Biochemist: One tyrosine on the target sits amid all three heavy-chain loops of this antibody Fv. The target is a pentapeptide repeat-containing protein from Microcystis.

Its sequence is: NGANLDGANLNRAYLNGANLNGADLNGANLYGAYLNGANLNGAVGLNPEQIKSACFWERAIHTQAKWDEDKQLWVAADREANQREIDKLKRDKNSDPPNPIDCTTK

The starting Fv is: VH: EVQLVQSGAEVKKPGESLKISCKGSGYDFALYAMGWVRQMPGKGLEWMGFIIILLSQTNYAPSFQGQVTISADKSISTAYLQWSSLKASDTAMYYCARVLLANPTPSYDSWGQGTLVTVSS VL: DIQMTQSPSSLSASVGDRVTITCRASQSIDDDLAWYQQKPGKAPKLLIYAADKLQSGVPSRFSGSGSGTDFTLTISSLQPEDFATYYCQQSEYYPLTFGQGTKVEIK

This is the structural model for those sequences.
Amino acid sequence: NGANLDGANLNRAYLNGANLNGADLNGANLYGAYLNGANLNGAVGLNPEQIKSACFWERAIHTQAKWDEDKQLWVAADREANQREIDKLKRDKNSDPPNPIDCTTK
Amino acid sequence: EVQLVQSGAEVKKPGESLKISCKGSGYDFALYAMGWVRQMPGKGLEWMGFIIILLSQTNYAPSFQGQVTISADKSISTAYLQWSSLKASDTAMYYCARVLLANPTPSYDSWGQGTLVTVSS
Amino acid sequence: DIQMTQSPSSLSASVGDRVTITCRASQSIDDDLAWYQQKPGKAPKLLIYAADKLQSGVPSRFSGSGSGTDFTLTISSLQPEDFATYYCQQSEYYPLTFGQGTKVEIK
Repeated sequence: NGANLDGANLNRAYLNGANLNGADLNGANLYGAYLNGANLNGAVGLNPEQIKSACFWERAIHTQAKWDEDKQLWVAADREANQREIDKLKRDKNSDPPNPIDCTTK
Repeated sequence: EVQLVQSGAEVKKPGESLKISCKGSGYDFALYAMGWVRQMPGKGLEWMGFIIILLSQTNYAPSFQGQVTISADKSISTAYLQWSSLKASDTAMYYCARVLLANPTPSYDSWGQGTLVTVSS
Repeated sequence: DIQMTQSPSSLSASVGDRVTITCRASQSIDDDLAWYQQKPGKAPKLLIYAADKLQSGVPSRFSGSGSGTDFTLTISSLQPEDFATYYCQQSEYYPLTFGQGTKVEIK
């Protein structure tokens, strides 16, 4: 949504379903942030290590999003393309977070 | 201890404006979403919408879209529910509720005590 | 909108009884279902989230089960403090929707 979150501490922040298109996330700490259904497409300064340190990042939208009238939320416009981007991030071991994330704690 | 403290009961007339508040303490307010739930007298629970506080992004139930405004002020850890013109049918108990972070979809693990709004001629 | 239908609308039970409340969604909501308890004049209290996960501080006599469209809340041995109204709530689709409630009363 164009928000300036440069260097922001978003540790464990609730961002499920948030629209982060155009947001500046350079240097932001996303460790443990909740990204289920979040639209990450078009976010600026967001790197794979930041993404993979978050909870439910594999359920986020990494590619072009569209509005789903039935669910009243954003979804990937091309689900297969989105899954390919997720798979690419999974295979990139250099971006794996050094500590396992426990998404069940506050 | 997590606490959500809501503003006191209101008695209003149709056409009047109203803004009720929900102040959170004991946790990092800005990192959560806050939902609002209506309960009409003798009836069940109705989800009105929520706000992702950090981003000021809202999602409203269709029946409440355009009828209320949900907002928050991070600097004083307070969420708000606001009407520009109350109707008698707005008479109800209104609860704020904090999202459970551990769940990928919204469920509410802490609730305010409720604000009773009475709208009558 | 997803319609959540609870059964029964009310029931009478004795302390010690096993109580079962069901909740049916009008379409699949996977496991995105929560259960709440509400006593008169009080705010709801979360009991179960994600269909079967017990919220911290909730007694183990409460359990949830189900997925898809059919869900169950079970109280294995009803206690005096369990007489309340219970609501299910789905979170798979916006708007979030609640069931109409099930009132559990003393027999």

How do they meet?

Structural biologist: Every structure and outcome here is computed, with nothing measured in a lab. Numbering runs sequentially along each chain, and binder residues carry VH or VL. Your tyrosine is target Y14. VH A33, I52, V99 and L101 pack against it, and VH L31 makes a backbone-to-backbone hydrogen bond with it. VH L54 and L55 meet target leucines, VH P104 rests on target N36, F56 and R59, and CDR-L3 lies along target K71 to L73. This design is our first reference, the best so far against which a candidate is judged.

Biochemist: Would VH V99->Y with VL Y93->W be expected to raise or lower binding?

Structural biologist: Lower it, most likely. VH Y99 still meets target Y14, but VL W93 loses the tyrosine's contact with target K71. VH A102 also leaves target T104, while VH L101 gains a backbone hydrogen bond to target Y34. Either mutation could be responsible.

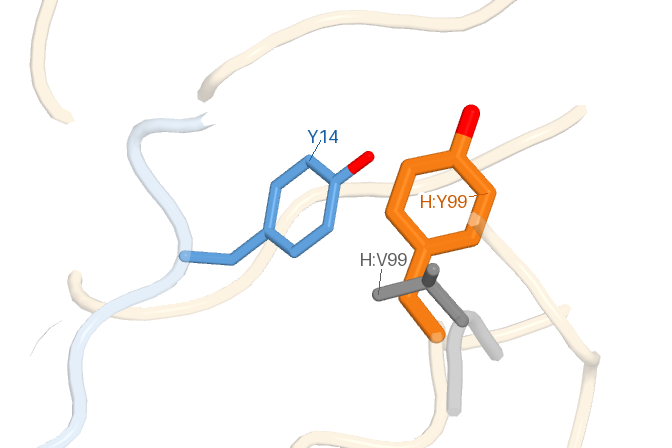
VH V99->Y beside target Y14, with the old side chain gray, the new one orange and the target blue. The close-ups each come from a single predicted structure, whose polar contacts are dashed; the text goes by what most predictions agree on, which may be fewer bonds.

Biochemist: Does VH N103->P give the target a stronger partner?

Structural biologist: Yes, a stronger one is predicted, and it becomes the reference. Both residues only graze target N16 and F56, so contacts don't explain the gain. Proline restricts the backbone and may steady CDR-H3 in a useful shape.

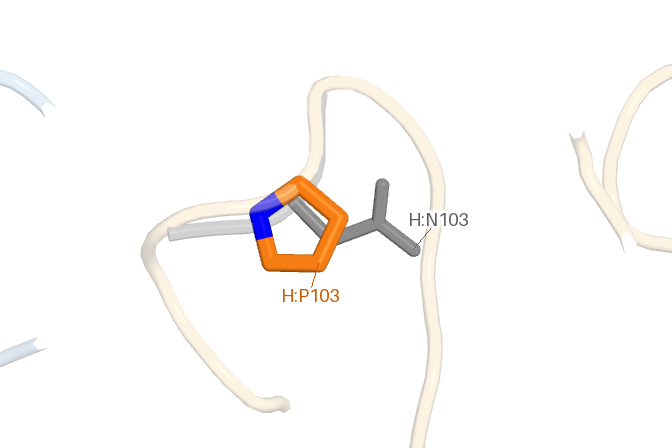
VH N103->P, with no target residue near enough to draw.

Biochemist: Is VH A102->E with VL Y94->F a gain or a loss for binding?

Structural biologist: A predicted wash, so the reference stands. VH E102 lies against target T104 as alanine does. VL F94 trades packing on target Q72 and L73 for glancing contact with target D70, K71 and Q72. Both seem tolerated, unless their effects cancel.

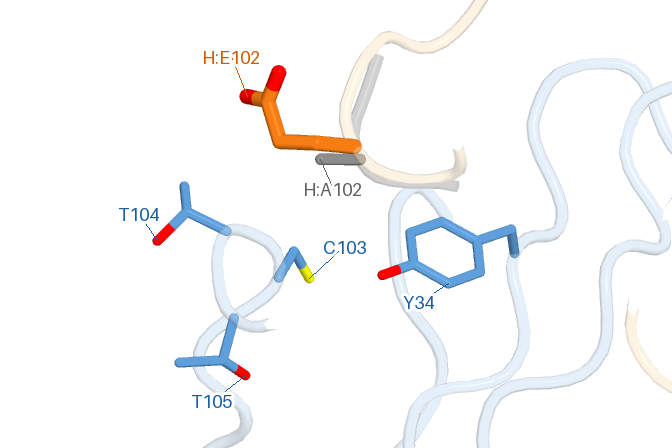
VH A102->E with target Y34, C103, T104 and T105.

Biochemist: Does VH I52->P with VH L54->K improve recognition?

Structural biologist: No, predicted recognition worsens. VH I52 packs against target Y14 and A18, whereas proline scarcely reaches the tyrosine. VH K54 keeps target L10 and adds A13. Despite other new contacts, VH L55 leaves target L20, VH Q57 stops packing against target N19, and VH N59 loses a hydrogen bond to target Q72. CDR-H2 seems to shift, through either mutation or both.

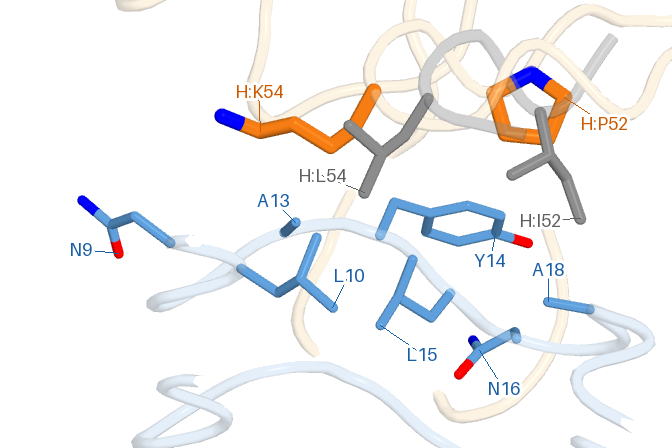
VH I52->P and L54->K near target L10, A13, Y14 and A18.

Biochemist: Would VL Y93->W alone raise or lower binding?

Structural biologist: Neither; binding is expected to stay about the same, and we keep the tyrosine. Here tryptophan retains target K71 and adds D70, to no evident benefit. That points to VH V99->Y in the first candidate, perhaps through crowding, although the reference has since changed.

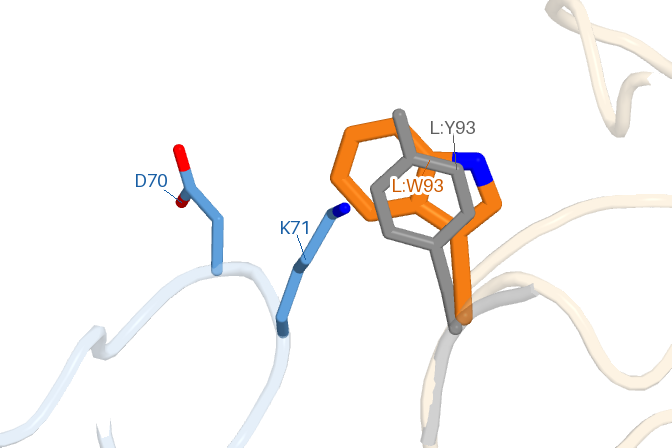
VL Y93->W beside target D70 and K71.

Biochemist: Does VH T105->S make a stronger partner?

Structural biologist: No, an equivalent one, as modelled. Threonine only brushes target N36, and serine has no lasting contact, so the lost methyl group apparently contributes little.

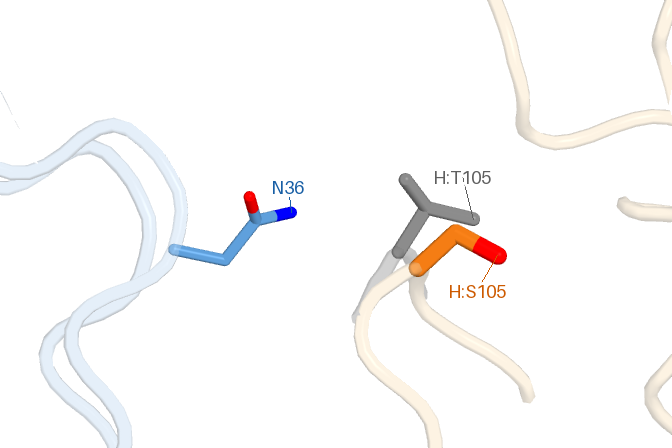
VH T105->S near target N36.

Biochemist: Is VL Y49->F a gain or a loss?

Structural biologist: Seemingly neither, by prediction. This framework position makes no consistent target contact with either ring, which fits a dispensable hydroxyl.

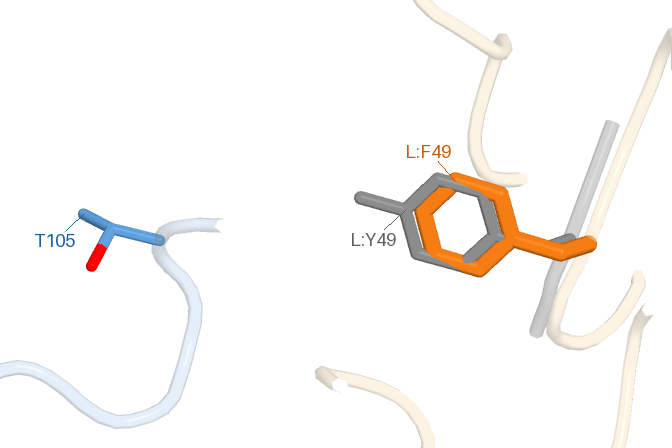
VL Y49->F near target T105.

Biochemist: Does VH L101->F confer better recognition?

Structural biologist: No, computed recognition worsens. Leucine sits against target Y14 and Y34, and phenylalanine keeps both while adding target R12 and A13. The rigid ring may fit less comfortably than a branched chain; touching more residues need not mean packing better.

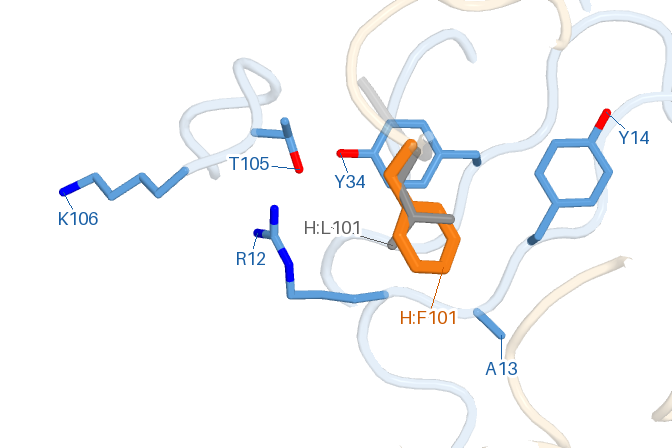
VH L101->F among target R12, A13, Y14 and Y34.

Biochemist: Would VH A33->G with VH P106->M raise or lower binding?

Structural biologist: Lower it, the prediction says. Glycine removes the methyl group resting on target Y14, while VH position 106 only skims that tyrosine before and after. Lost packing could matter, as could looser loops from adding glycine and removing proline, but the mutations aren't separated.

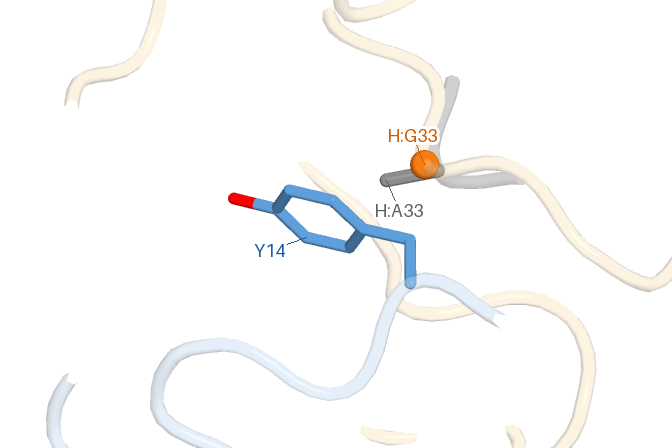
VH A33->G beside target Y14.

Biochemist: Does VH L31->H with VH F50->L give the target a stronger partner?

Structural biologist: Yes, a stronger predicted partner, and both join VH P103 in the reference. VH H31 keeps leucine's packing on target A13 and its backbone bond with target Y14. It adds packing on target L10 and hydrogen bonds to the backbone of target N9 and N11, which a leucine side chain cannot form. VH position 50 has no stable contact either way, so histidine is the likelier cause, though this pair can't establish that.

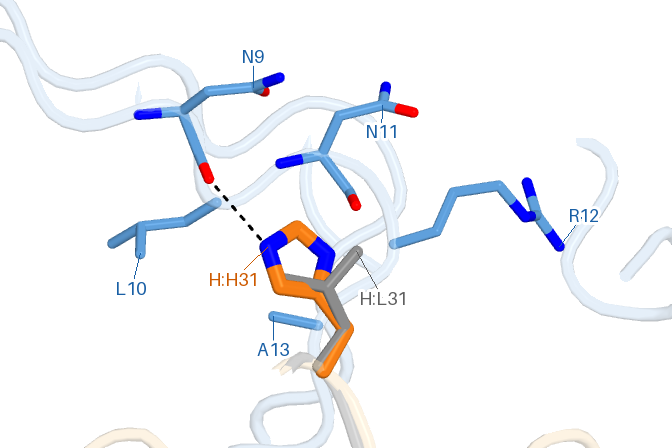
VH L31->H against target N9 through A13.

Biochemist: Is VH H31->L with VH A102->E a gain or a loss?

Structural biologist: A predicted loss. Leucine gives up the hydrogen bonds to target N9 and N11 and the contact with target L10. VH E102 again keeps target T104, so suspicion falls on the reversion.

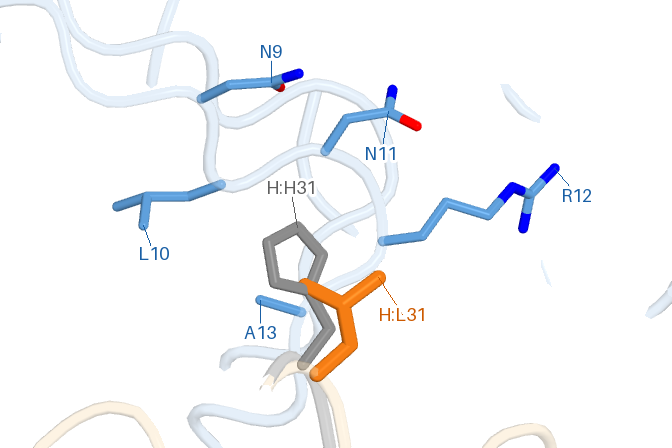
VH H31->L near target N9 through A13.

Biochemist: Does VH H31->L alone improve recognition?

Structural biologist: No, modelled recognition worsens. The same contacts disappear, and new packing of VH Q57 on target A18 doesn't compensate. This isolates the histidine's benefit, which plausibly comes from pairing with exposed backbone groups in the target loop.

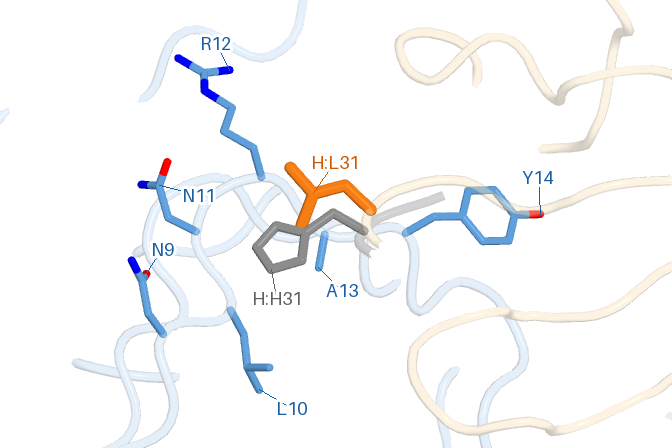
VH H31->L with target N9 through Y14.

Biochemist: Would the other reversion, VH L50->F, raise or lower binding?

Structural biologist: Neither; predicted binding is about unchanged. Phenylalanine just brushes target Y14, where leucine makes no regular contact. The earlier pair's gain thus appears to belong to VH H31. The reference keeps VH L50.

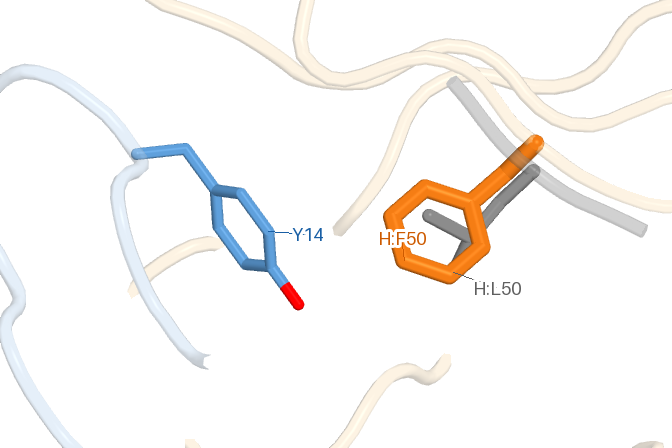
VH L50->F near target Y14.

Biochemist: Does VH H31->L with VH I53->P make a stronger partner?

Structural biologist: No, a far weaker one is predicted. The histidine's extra contacts go again, but the drop exceeds that of the reversion alone. Neither residue at VH position 53 holds on to the target, so I infer that proline distorts CDR-H2 or removes internal support.

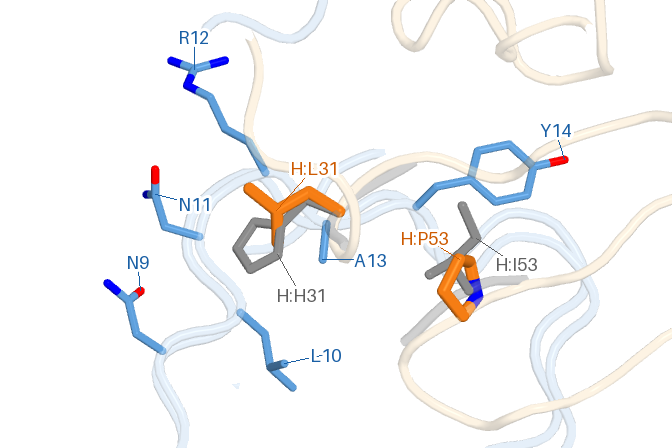
VH H31->L and I53->P with target N9 through Y14.

Biochemist: Is VH L100->V a gain or a loss?

Structural biologist: A large computed loss. Neither side chain has a persistent target contact, so the interface offers no explanation. Valine is shorter and branches nearer the backbone, which might disturb how neighboring VH V99 and L101 are presented.

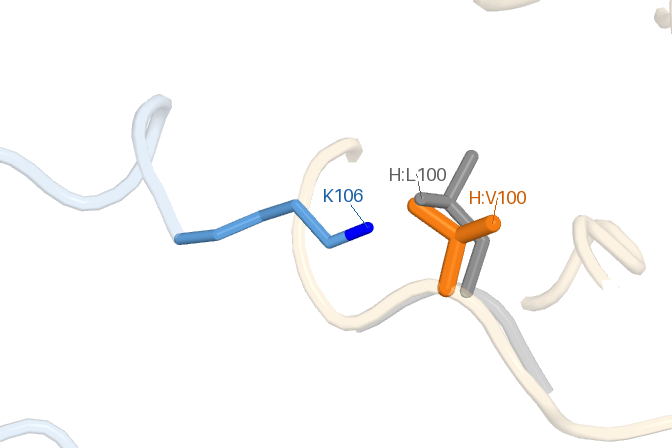
VH L100->V near target K106.

Biochemist: Does VH H31->S with VH Q57->D improve recognition?

Structural biologist: No, predicted recognition worsens sharply. Serine retains only the backbone bond with target Y14. Aspartate loses glutamine's packing on target N19 and its hydrogen bond to that backbone, merely skimming target A18 and N19. Both replacements are polar but probably too short, and aspartate's side chain lacks a hydrogen bond donor. Their shares of the loss are unknown.

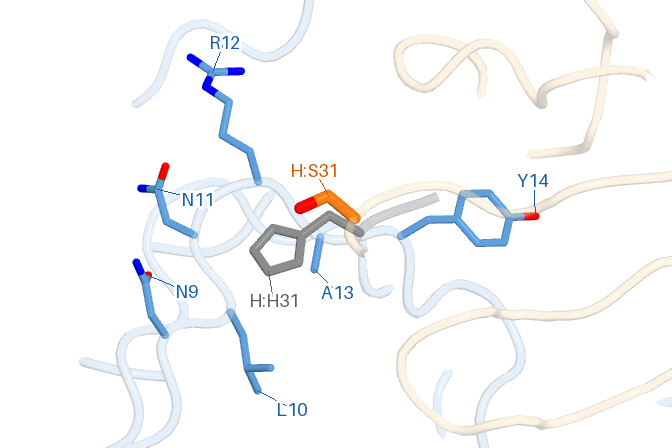
VH H31->S beside target N9 through Y14.

Biochemist: Would VH V99->I raise or lower binding?

Structural biologist: Neither is expected, and valine stays. Both pack against target Y14. There seems to be room for another carbon, though the earlier candidate with tyrosine suggests a limit.

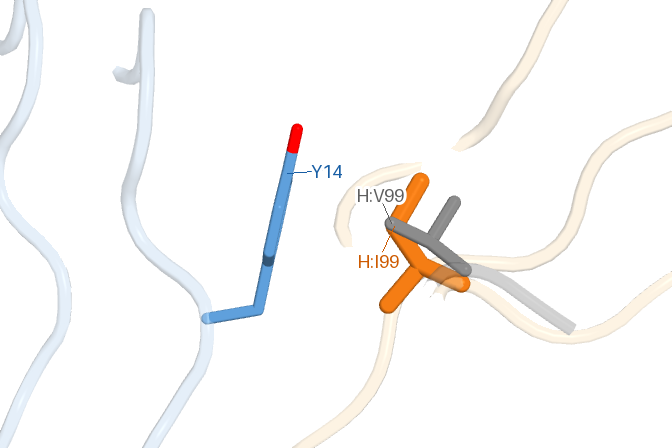
VH V99->I beside target Y14.

Biochemist: Does VH L55->S give the target a stronger partner?

Structural biologist: No, a much weaker one, by prediction. Leucine covers target L15 and L20; serine loses both and makes a backbone hydrogen bond to target N1. VH L54 picks up target L15 and VH Q57 picks up target A18, but that apparently can't replace burying a leucine against this hydrophobic patch.

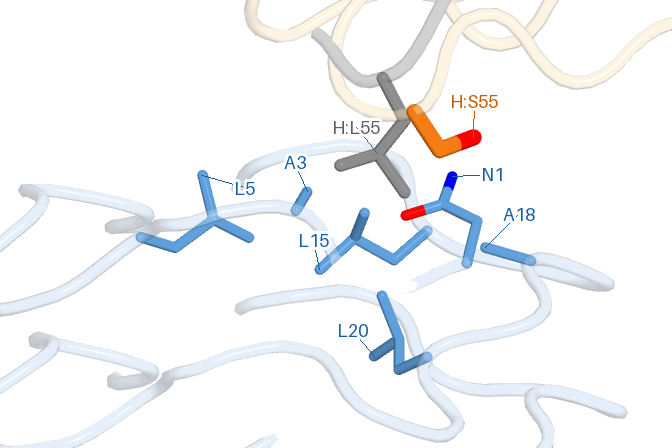
VH L55->S with target N1, L5, L15, A18 and L20.

Biochemist: Which design comes out best overall?

Structural biologist: The one carrying VH L31->H, F50->L and N103->P. It is predicted to bind far better than the start, with moderate confidence in the modelled interface.

Its sequence is: VH: EVQLVQSGAEVKKPGESLKISCKGSGYDFAHYAMGWVRQMPGKGLEWMGLIIILLSQTNYAPSFQGQVTISADKSISTAYLQWSSLKASDTAMYYCARVLLAPPTPSYDSWGQGTLVTVSS VL: DIQMTQSPSSLSASVGDRVTITCRASQSIDDDLAWYQQKPGKAPKLLIYAADKLQSGVPSRFSGSGSGTDFTLTISSLQPEDFATYYCQQSEYYPLTFGQGTKVEIK

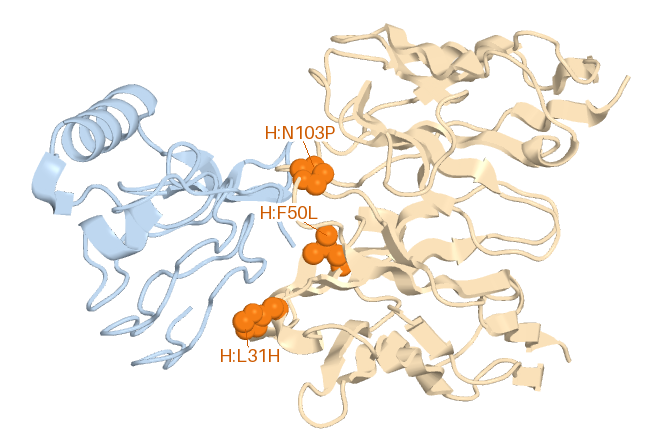
The final complex, with the target pale blue, the binder pale orange and side chains that differ from the start as orange spheres.

Biochemist: So what does this target want from a binder?

Structural biologist: The predictions favor compact nonpolar side chains around target Y14: VH A33, I52 and L101, with valine or isoleucine at VH 99. They favor VH L55 over the target's leucine patch, and polar groups that reach its backbone, clearly VH H31 and possibly VH Q57. Proline at VH 103 and leucine at VH 100 are preferred despite little direct contact, perhaps for loop shape. VH P104 makes broad contact but is never varied, while VH 50, VH 105 and the sampled VL positions seem tolerant of similar residues.

They argue against leucine at VH 31, serine at VH 55, valine at VH 100 and phenylalanine at VH 101. Less certainly, since the evidence comes from paired mutations, they disfavor tyrosine at VH 99, proline at VH 52 or 53, and trimming the side chains at VH 33 and 57.